Mutating a nanobody against a DsrE family protein

The starting design was a nanobody modelled against a DsrE family protein from Pseudomonadota. It sat with CDR2, one CDR1 residue and part of its framework against the ends of the target's helices, while CDR3 reached across a short loop to the neighbouring strands. Every structure and binding outcome here was predicted by computer, and none was measured in an assay.

The target sequence: MANIFMKSSWGSDDPTRAAMVFGHGNALARAGHSIRIFLVGEAAPLAIEAVRASLFPVGWPSLAEQWRECVALGVDILVCDACRQARGVTPESIKDSGARIGTPADFVAGVEWSDKIVAE

The starting nanobody: QWQLVESGGGLVQAGGSLRLSCTASGFTISDHMTAWYRQTAGNEREWVAFILSGGKTYYAKSVKGRFTISRDNAKNTVYLQMNSLKPEDTAVYYCATQMLDSDGTWRLHWGQGTPVTVSS

Predicted complex (target, then binder):
């Protein structure tokens, strides 16, 4: 079992890349690893249910389905505080998504916690 | 010291109903995501439903419309109401809650399980 920190900046701008961090996170969590995903930039609005429901990657399961599986598997999902504020993503939307708000200090803590890092 | 205790499992005929309970002690269950899983012999545990700290609920496709997850904060208990049961629902049912451990890792913490048998 390893601690794996994952970072993604993809959202509506590239639905397939946006989904990859969750698909890979799910596979790694099913393999028994502890997974933390940190969402920055255009990935921050993925905390909004309507956004997740509207994104369909090419050749991958829907983003909404993959997000739900991450939450069910206990994957720790963080959303950048500055990024979410700039894009109008409310703390309520983040709480309702199963994610939590992350600061730069949380990013540093995630890197230090990890045995391995995967960036999308 | 925290503990999760499942109850309510048993033998039921196809088309019948059961309500499972997951009672927490040592922590406030409504502060956490709680999920129900099930495991059939020789297979990995699969999630069936979860409820977020804010109360939002999610269901696996195989149980949506038949199972309902709910929470009673006064009793510190999460329920799984299982209706229209099928033989395929036969499994050991586990509840799990996501908690932050002292080493900084978010982990699922499990109850001991309650067996459900659905006869044809």
């Amino acid at each position: 079992m390893a601690n794996i920190f994952m970072k993604s900046s993809w959202g509506s701008d590239d639905p397939t890349r946006a989904a990859m961090v969750f698909g890979h996170g799910n596979a790694l969590a099913r393999a028994g690893h502890s997974i933390r995903i940190f969402l920055v930039g255009e990935a921050a609005p993925l905390a909004i249910e309507a956004v997740r429901a509207s994104l369909f990657p090419v050749g991958w399961p829907s983003l909404a389905e993959q997000w739900r599986e991450c939450v069910a598997l206990g994957v720790d999902i963080l959303v950048c505080d500055a990024c979410r504020q700039a894009r109008g993503v409310t703390p309520e939307s983040i709480k309702d998504s199963g994610a939590r708000i992350g600061t730069p200090a949380d990013f540093v803590a995630g890197v230090e916690w990890s045995d391995k890092i995967v960036a999308e | 010291q925290w503990q999760l205790v499942e109850s309510g499992g048993g033998l039921v005929q196809a088309g019948g109903s059961l309500r499972l309970s997951c009672t927490a002690s040592g922590f406030t269950i409504s502060d956490h995501m709680t999920a129900w899983y099930r495991q059939t012999a020789g297979n990995e545990r699969e999630w069936v439903a979860f409820i977020l700290s804010g109360g939002k609920t999610y269901y696996a496709k195989s149980v949506k419309g038949r199972f309902t997850i709910s929470r009673d904060n006064a009793k510190n208990t999460v329920y799984l109401q299982m209706n229209s049961l099928k033989p395929e629902d036969t499994a050991v049912y586990y509840c799990a809650t996501q908690m932050l451990d002292s080493d900084g890792t978010w982990r699922l913490h499990w109850g001991q399980g309650t067996p459900v048998t659905v006869s044809s």

Numbering runs sequentially along each chain, without an antibody scheme. At the centre of the interface, the binder's F50 lay against R68, V71 and A72 of a target helix. Around it, the binder's M33 met V71, W47 met A72, and Y37 hydrogen bonded to the A72 backbone. In CDR2, L52 covered target D96, S97 and G98, K56 formed a salt bridge with target E49, and Y58 spanned target R68 and D96. In CDR3, Q98 and L108 rested by target G74, while G104, T105 and W106 hydrogen bonded to target R36, W113 and D76, respectively. Each mutant was compared with the parent sequence, meaning the best design up to that point.

The first mutant, R107→P, gave a large predicted loss of binding. This CDR3 arginine had only grazed target S34, yet with proline the nanobody could not be placed reliably. So light a contact hardly explains the result. Proline restricts the backbone and lacks an amide hydrogen, so it may have disturbed the shape of the loop.

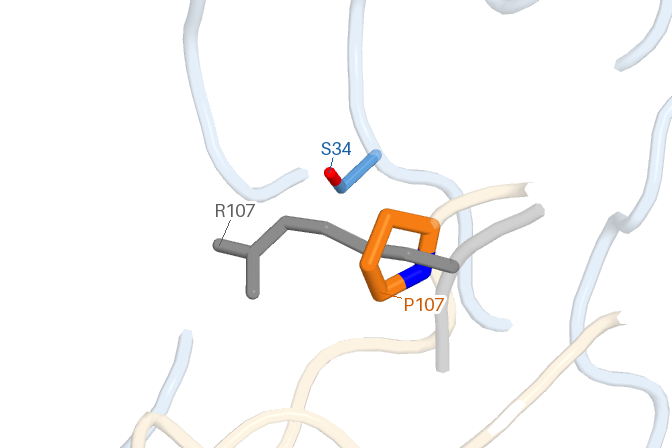
R107→P is laid onto the parent's pose near target S34, with the old side chain in gray, the new one in orange and the target in blue. Here and below, any dashes link polar atoms that lie close in one sampled model; the discussion ignores those that don't recur across predictions.

The double mutation F50→D/T105→A was predicted to diminish binding sharply, and it left the binding geometry uncertain. The binder gave up both the ring that covered target R68, V71 and A72 and the hydroxyl that bonded to target W113. Burying a carboxylate is generally costly, but this mutant could not separate the two effects.

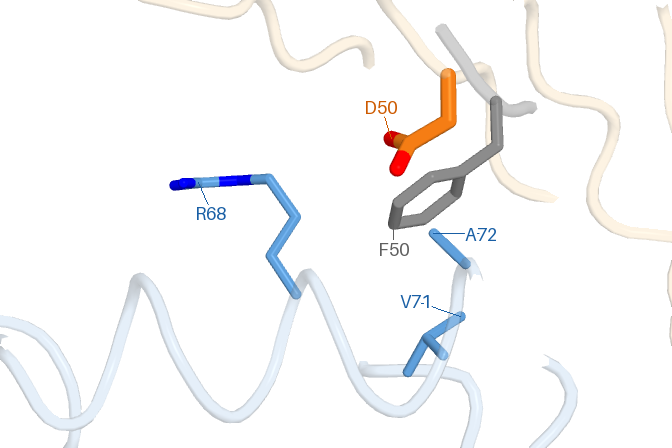
F50→D is shown with target R68, V71 and A72.

With H32→Y/G54→S, the nanobody was predicted to bind more tightly, and this became the parent sequence. Position 32, in CDR1, had no lasting contact with the target as either residue. In CDR2, glycine had only brushed target K95, whereas serine rested against it and hydrogen bonded to target D96. The binder's W106 meanwhile lost its hydrogen bond to target D76. The contacts pointed to serine as the useful change, although the pair alone could not establish that.

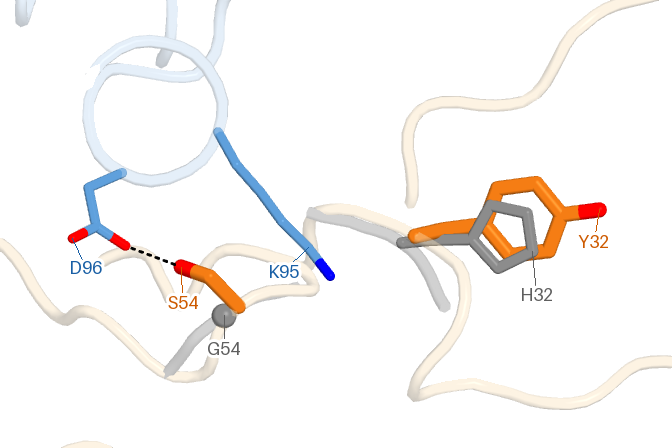
H32→Y/G54→S appears with target K95 and D96.

Y58→A brought a predicted gain and was carried forward. The CDR2 tyrosine had leaned on target R68 and hydrogen bonded to the backbone of target D96, and alanine kept only the R68 contact. The contacts do not account for the improvement, though the smaller residue may have let CDR2 settle more comfortably.

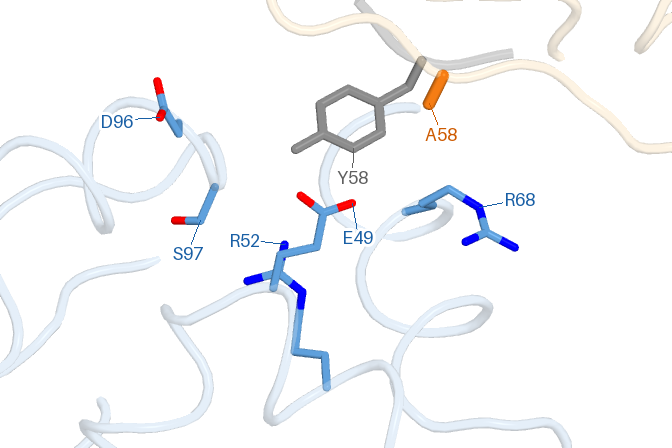
Y58→A is shown among target E49, R52, R68, D96 and S97.

F50→K was predicted to weaken binding greatly. Without the phenylalanine over target R68, V71 and A72, no dependable arrangement of the complex emerged. Lysine would bring a positive charge to a largely nonpolar patch beside an arginine, which probably made it a poor fit.

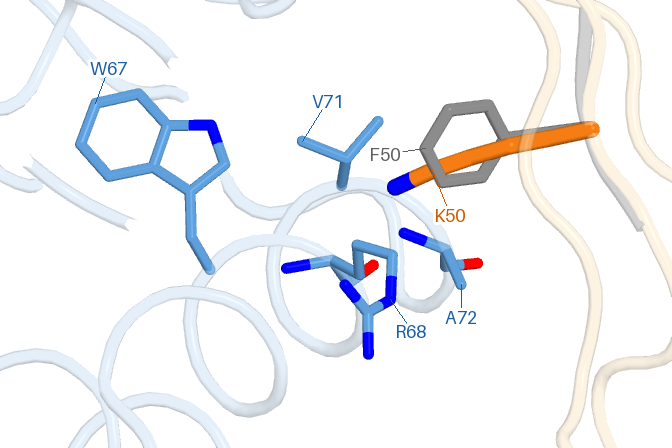
F50→K is overlaid on the parent's pose beside target W67, R68, V71 and A72.

In CDR1, M33→W produced a large predicted loss. Methionine had fitted against target V71, while the tryptophan mutant had no trustworthy placement. A flexible chain can adapt to a narrow space, and the rigid indole may simply have been too big for this one.

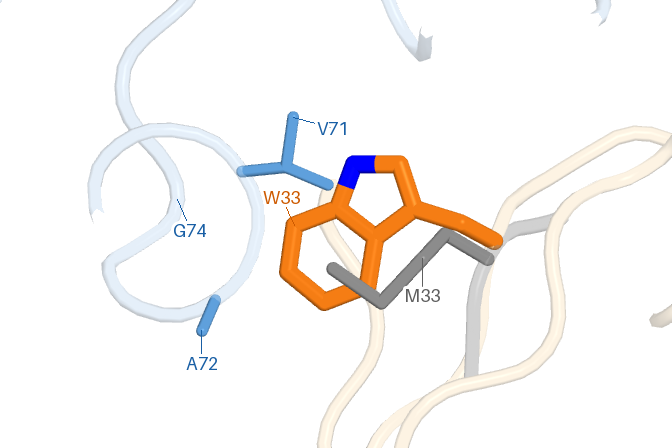
M33→W is drawn with target V71, A72 and G74.

The F50→M mutant was predicted to bind more weakly. Methionine still reached target R68, V71 and A72, and the loss was milder than with lysine. This suggested that nonpolar character preserved the arrangement, while a flat aromatic ring fitted the helix surface better than a flexible chain.

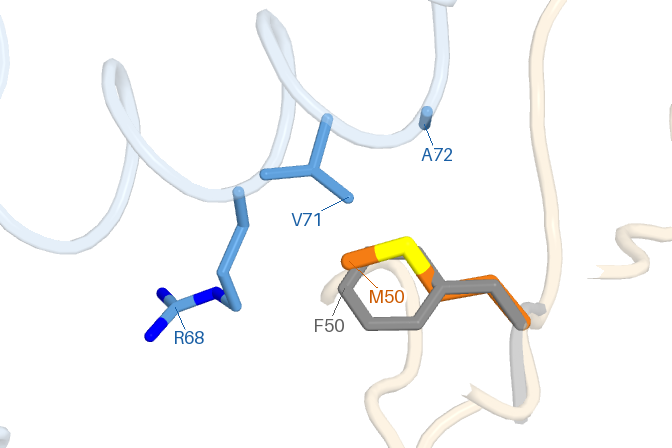
F50→M appears beside target R68, V71 and A72.

In CDR3, G104→T was predicted to diminish binding. The backbone hydrogen bond to target R36 was present before and after, so that contact offered no explanation. Glycine can adopt backbone angles that strain other residues, and the loop may have relied on that freedom.

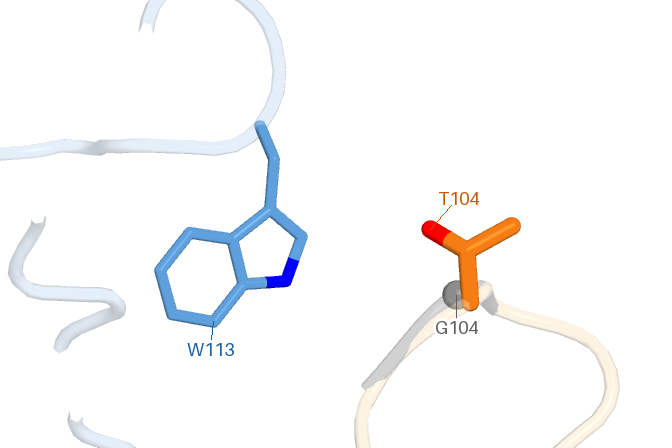
G104→T is shown near target W113.

T105→A, now made on its own, gave a predicted loss. Alanine still touched target W113 but could not hydrogen bond to it as threonine had. The binder's R107 picked up hydrogen bonds to target N3 and S34, which apparently did not compensate for the missing hydroxyl.

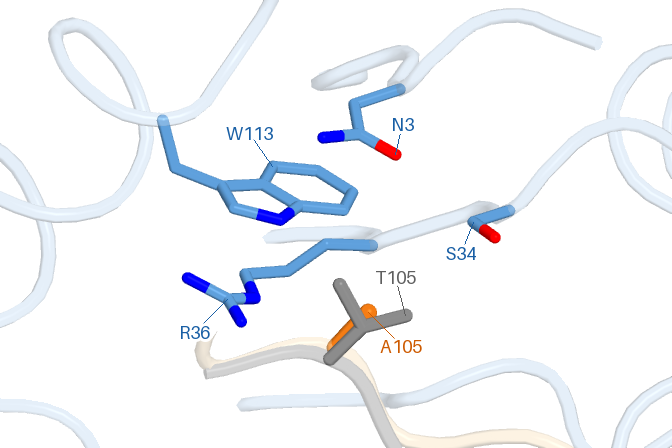
T105→A is drawn with target N3, S34, R36 and W113.

G104→V was predicted to weaken binding. The backbone bond to target R36 again survived, but the binder's S54 no longer nestled against target D96, and its W106 lost contact with target R100. A branched side chain at this point in the loop may have shifted how the whole nanobody sat.

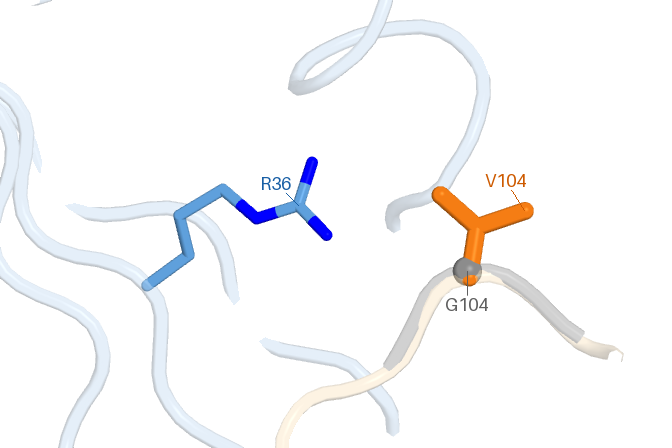
G104→V appears next to target R36.

For Q98→V, the predicted loss was large. This CDR3 glutamine had lain against target G74 and hydrogen bonded to its backbone, and with valine the nanobody's position became uncertain. Valine is short and branches close to the backbone, so it may have failed to reach the target or distorted the base of the loop.

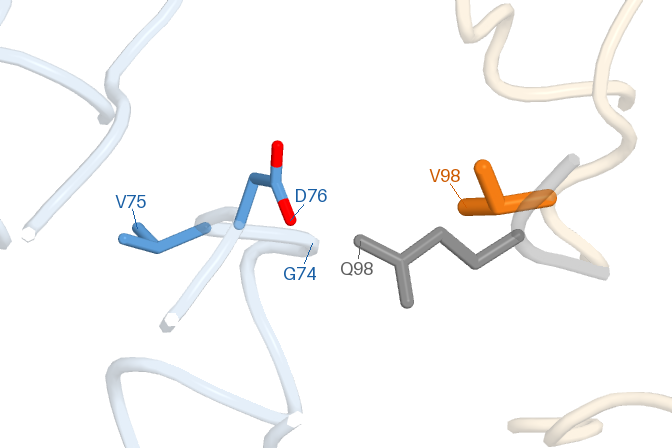
Q98→V is superimposed on the parent's pose near target G74, V75 and D76.

W106→R was predicted to boost binding, and it joined Y32, S54 and A58 in the parent sequence. The CDR3 tryptophan had rested on target D76 and R100. Arginine lay along target G74 and D76 and formed a salt bridge with the aspartate. It also came close to the positive charge of target R100, but the pairing with D76 seemed to outweigh any repulsion.

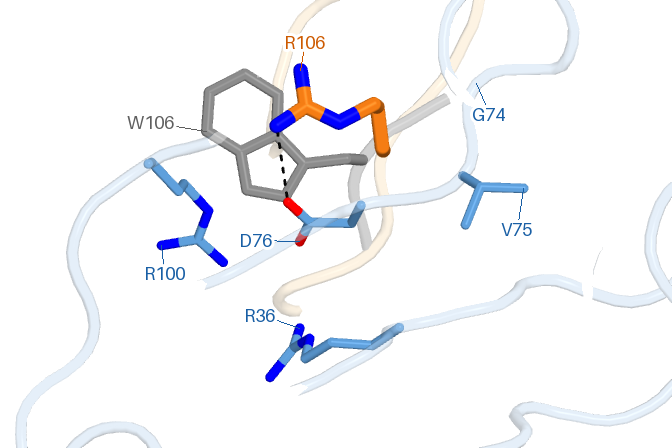
W106→R is shown among target R36, G74, V75, D76 and R100.

The G104→Y mutant was predicted to bind more weakly than this new parent. Its backbone still hydrogen bonded to target R36. Tyrosine does not branch next to the backbone as threonine and valine do, so branching alone seemed unlikely to be the difficulty here.

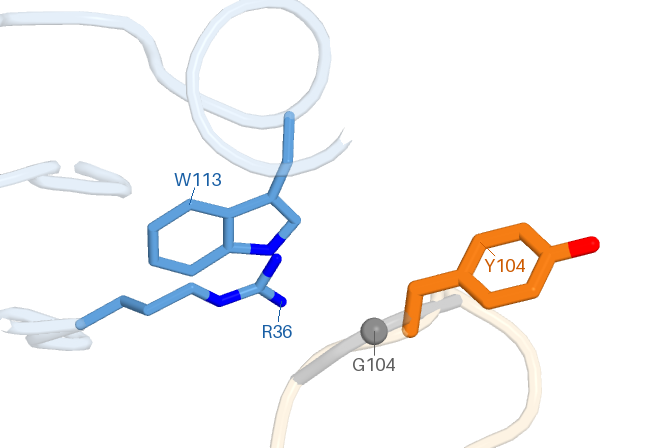
G104→Y is drawn beside target R36 and W113.

S54→E led to a large predicted loss. Glutamate stayed against target K95 but gave up serine's close fit and hydrogen bond with target D96. Elsewhere, the binder's M33 left target V71, while its K56 recovered the salt bridge to target E49 that had lapsed since the starting design. A longer, negative side chain was probably unwelcome beside the aspartate.

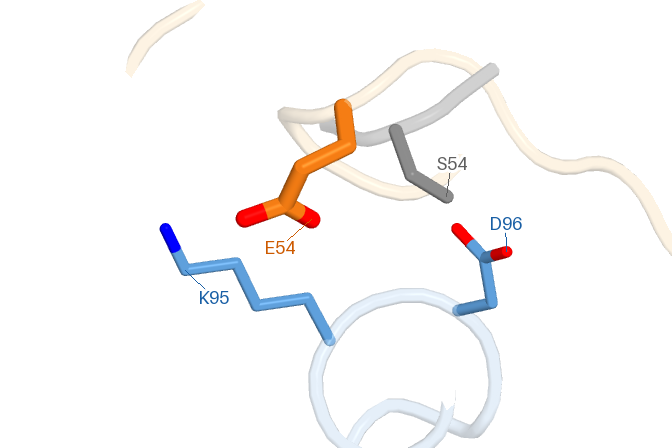
S54→E appears with target K95 and D96.

Together, S54→T/K56→F were predicted to diminish binding severely. Threonine kept the contact with target K95 but, despite its hydroxyl, made no bond to target D96. Lysine had pressed against D96, whereas phenylalanine only skimmed it and target E49. The binder's F50 also lost touch with target R68. Neither mutation was made alone, so their shares of the loss remained unknown.

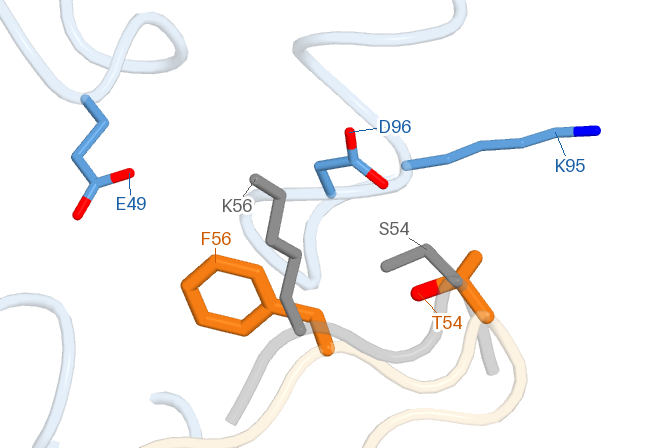
S54→T/K56→F is shown with target E49, K95 and D96.

Q98→L left predicted binding essentially unchanged, and the parent sequence kept its glutamine. In this parent, Q98 hydrogen bonded to the backbone of target V71 and A72. Leucine instead sat against target G74, and the salt bridge from binder K56 to target E49 reappeared. Glutamine's hydrogen bonds therefore looked replaceable. The contrast with valine suggested that reach or shape mattered more than polarity, although valine was tried before W106→R was in place.

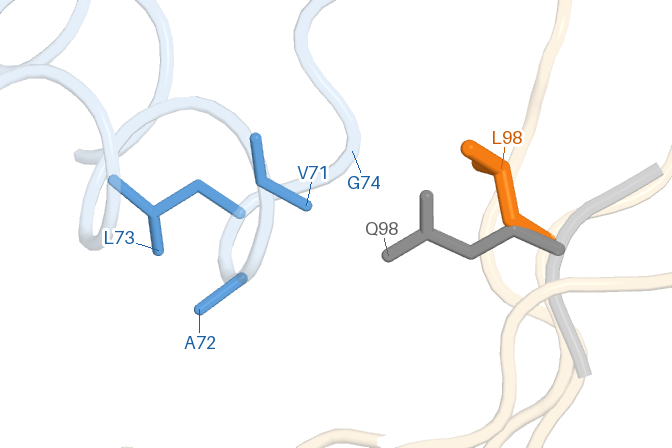
Q98→L is drawn with target V71, A72, L73 and G74.

G104→W resulted in a predicted loss. The backbone bond to target R36 persisted, while the binder's M33 came away from target V71 and its K56 paired with target E49. Threonine, valine, tyrosine and tryptophan had all kept the R36 bond and all fared worse, consistent with a need for glycine's flexibility or small size.

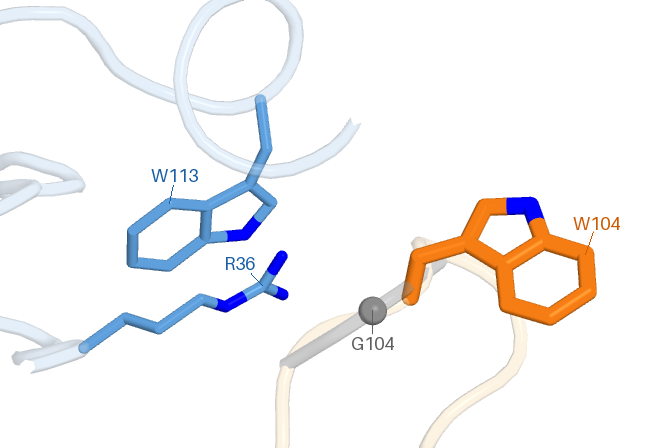
G104→W appears near target R36 and W113.

The reversion S54→G was predicted to bind far more weakly. Glycine made only a glancing contact with target K95 and lost the hold on target D96, and the binder's M33 slipped from target V71. Because Y32 remained, this mutant isolated the serine and supported the inference that it had driven the earlier paired gain. Whether Y32 added anything was left unresolved.

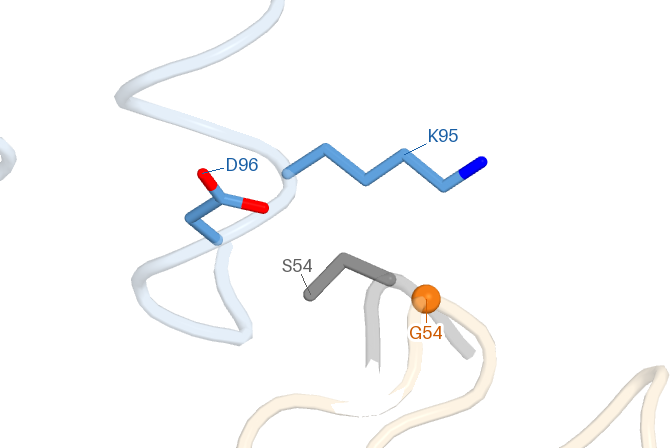
S54→G is shown beside target K95 and D96.

The best design overall carried H32→Y/G54→S/Y58→A/W106→R. It was predicted to bind far more tightly than the starting nanobody, and its interface was modelled with confidence.

The final sequence: QWQLVESGGGLVQAGGSLRLSCTASGFTISDYMTAWYRQTAGNEREWVAFILSSGKTAYAKSVKGRFTISRDNAKNTVYLQMNSLKPEDTAVYYCATQMLDSDGTRRLHWGQGTPVTVSS

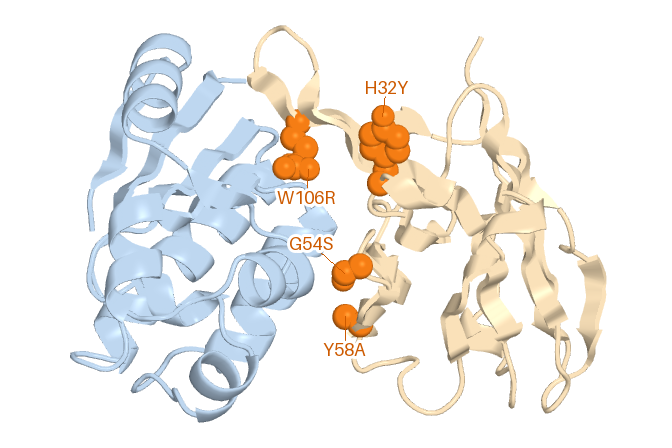
The whole final complex is shown with the target in pale blue, the binder in pale orange and the side chains that differ from the start as orange spheres.

For this target, the predictions favored a nonpolar centre with well-placed polar contacts on either side. The centre lay over target R68, V71 and A72, where the binder did best with an aromatic F50 and a flexible M33, supported by Y37 and W47, which were never varied. In CDR2, the predictions favored a small serine at 54, hydrogen bonded to target D96, and alanine over tyrosine at 58. In CDR3, they favored glycine at 104 by target R36, the hydroxyl of T105 at target W113, and a positive arginine at 106 paired with target D76. Binder position 98 accepted either glutamine or leucine.

The binder changes to avoid, by the same predictions, were a charge or the loss of the ring at 50, a bulky tryptophan at 33, glutamate or glycine at 54, valine at 98, larger residues at 104, alanine at 105 and proline at 107.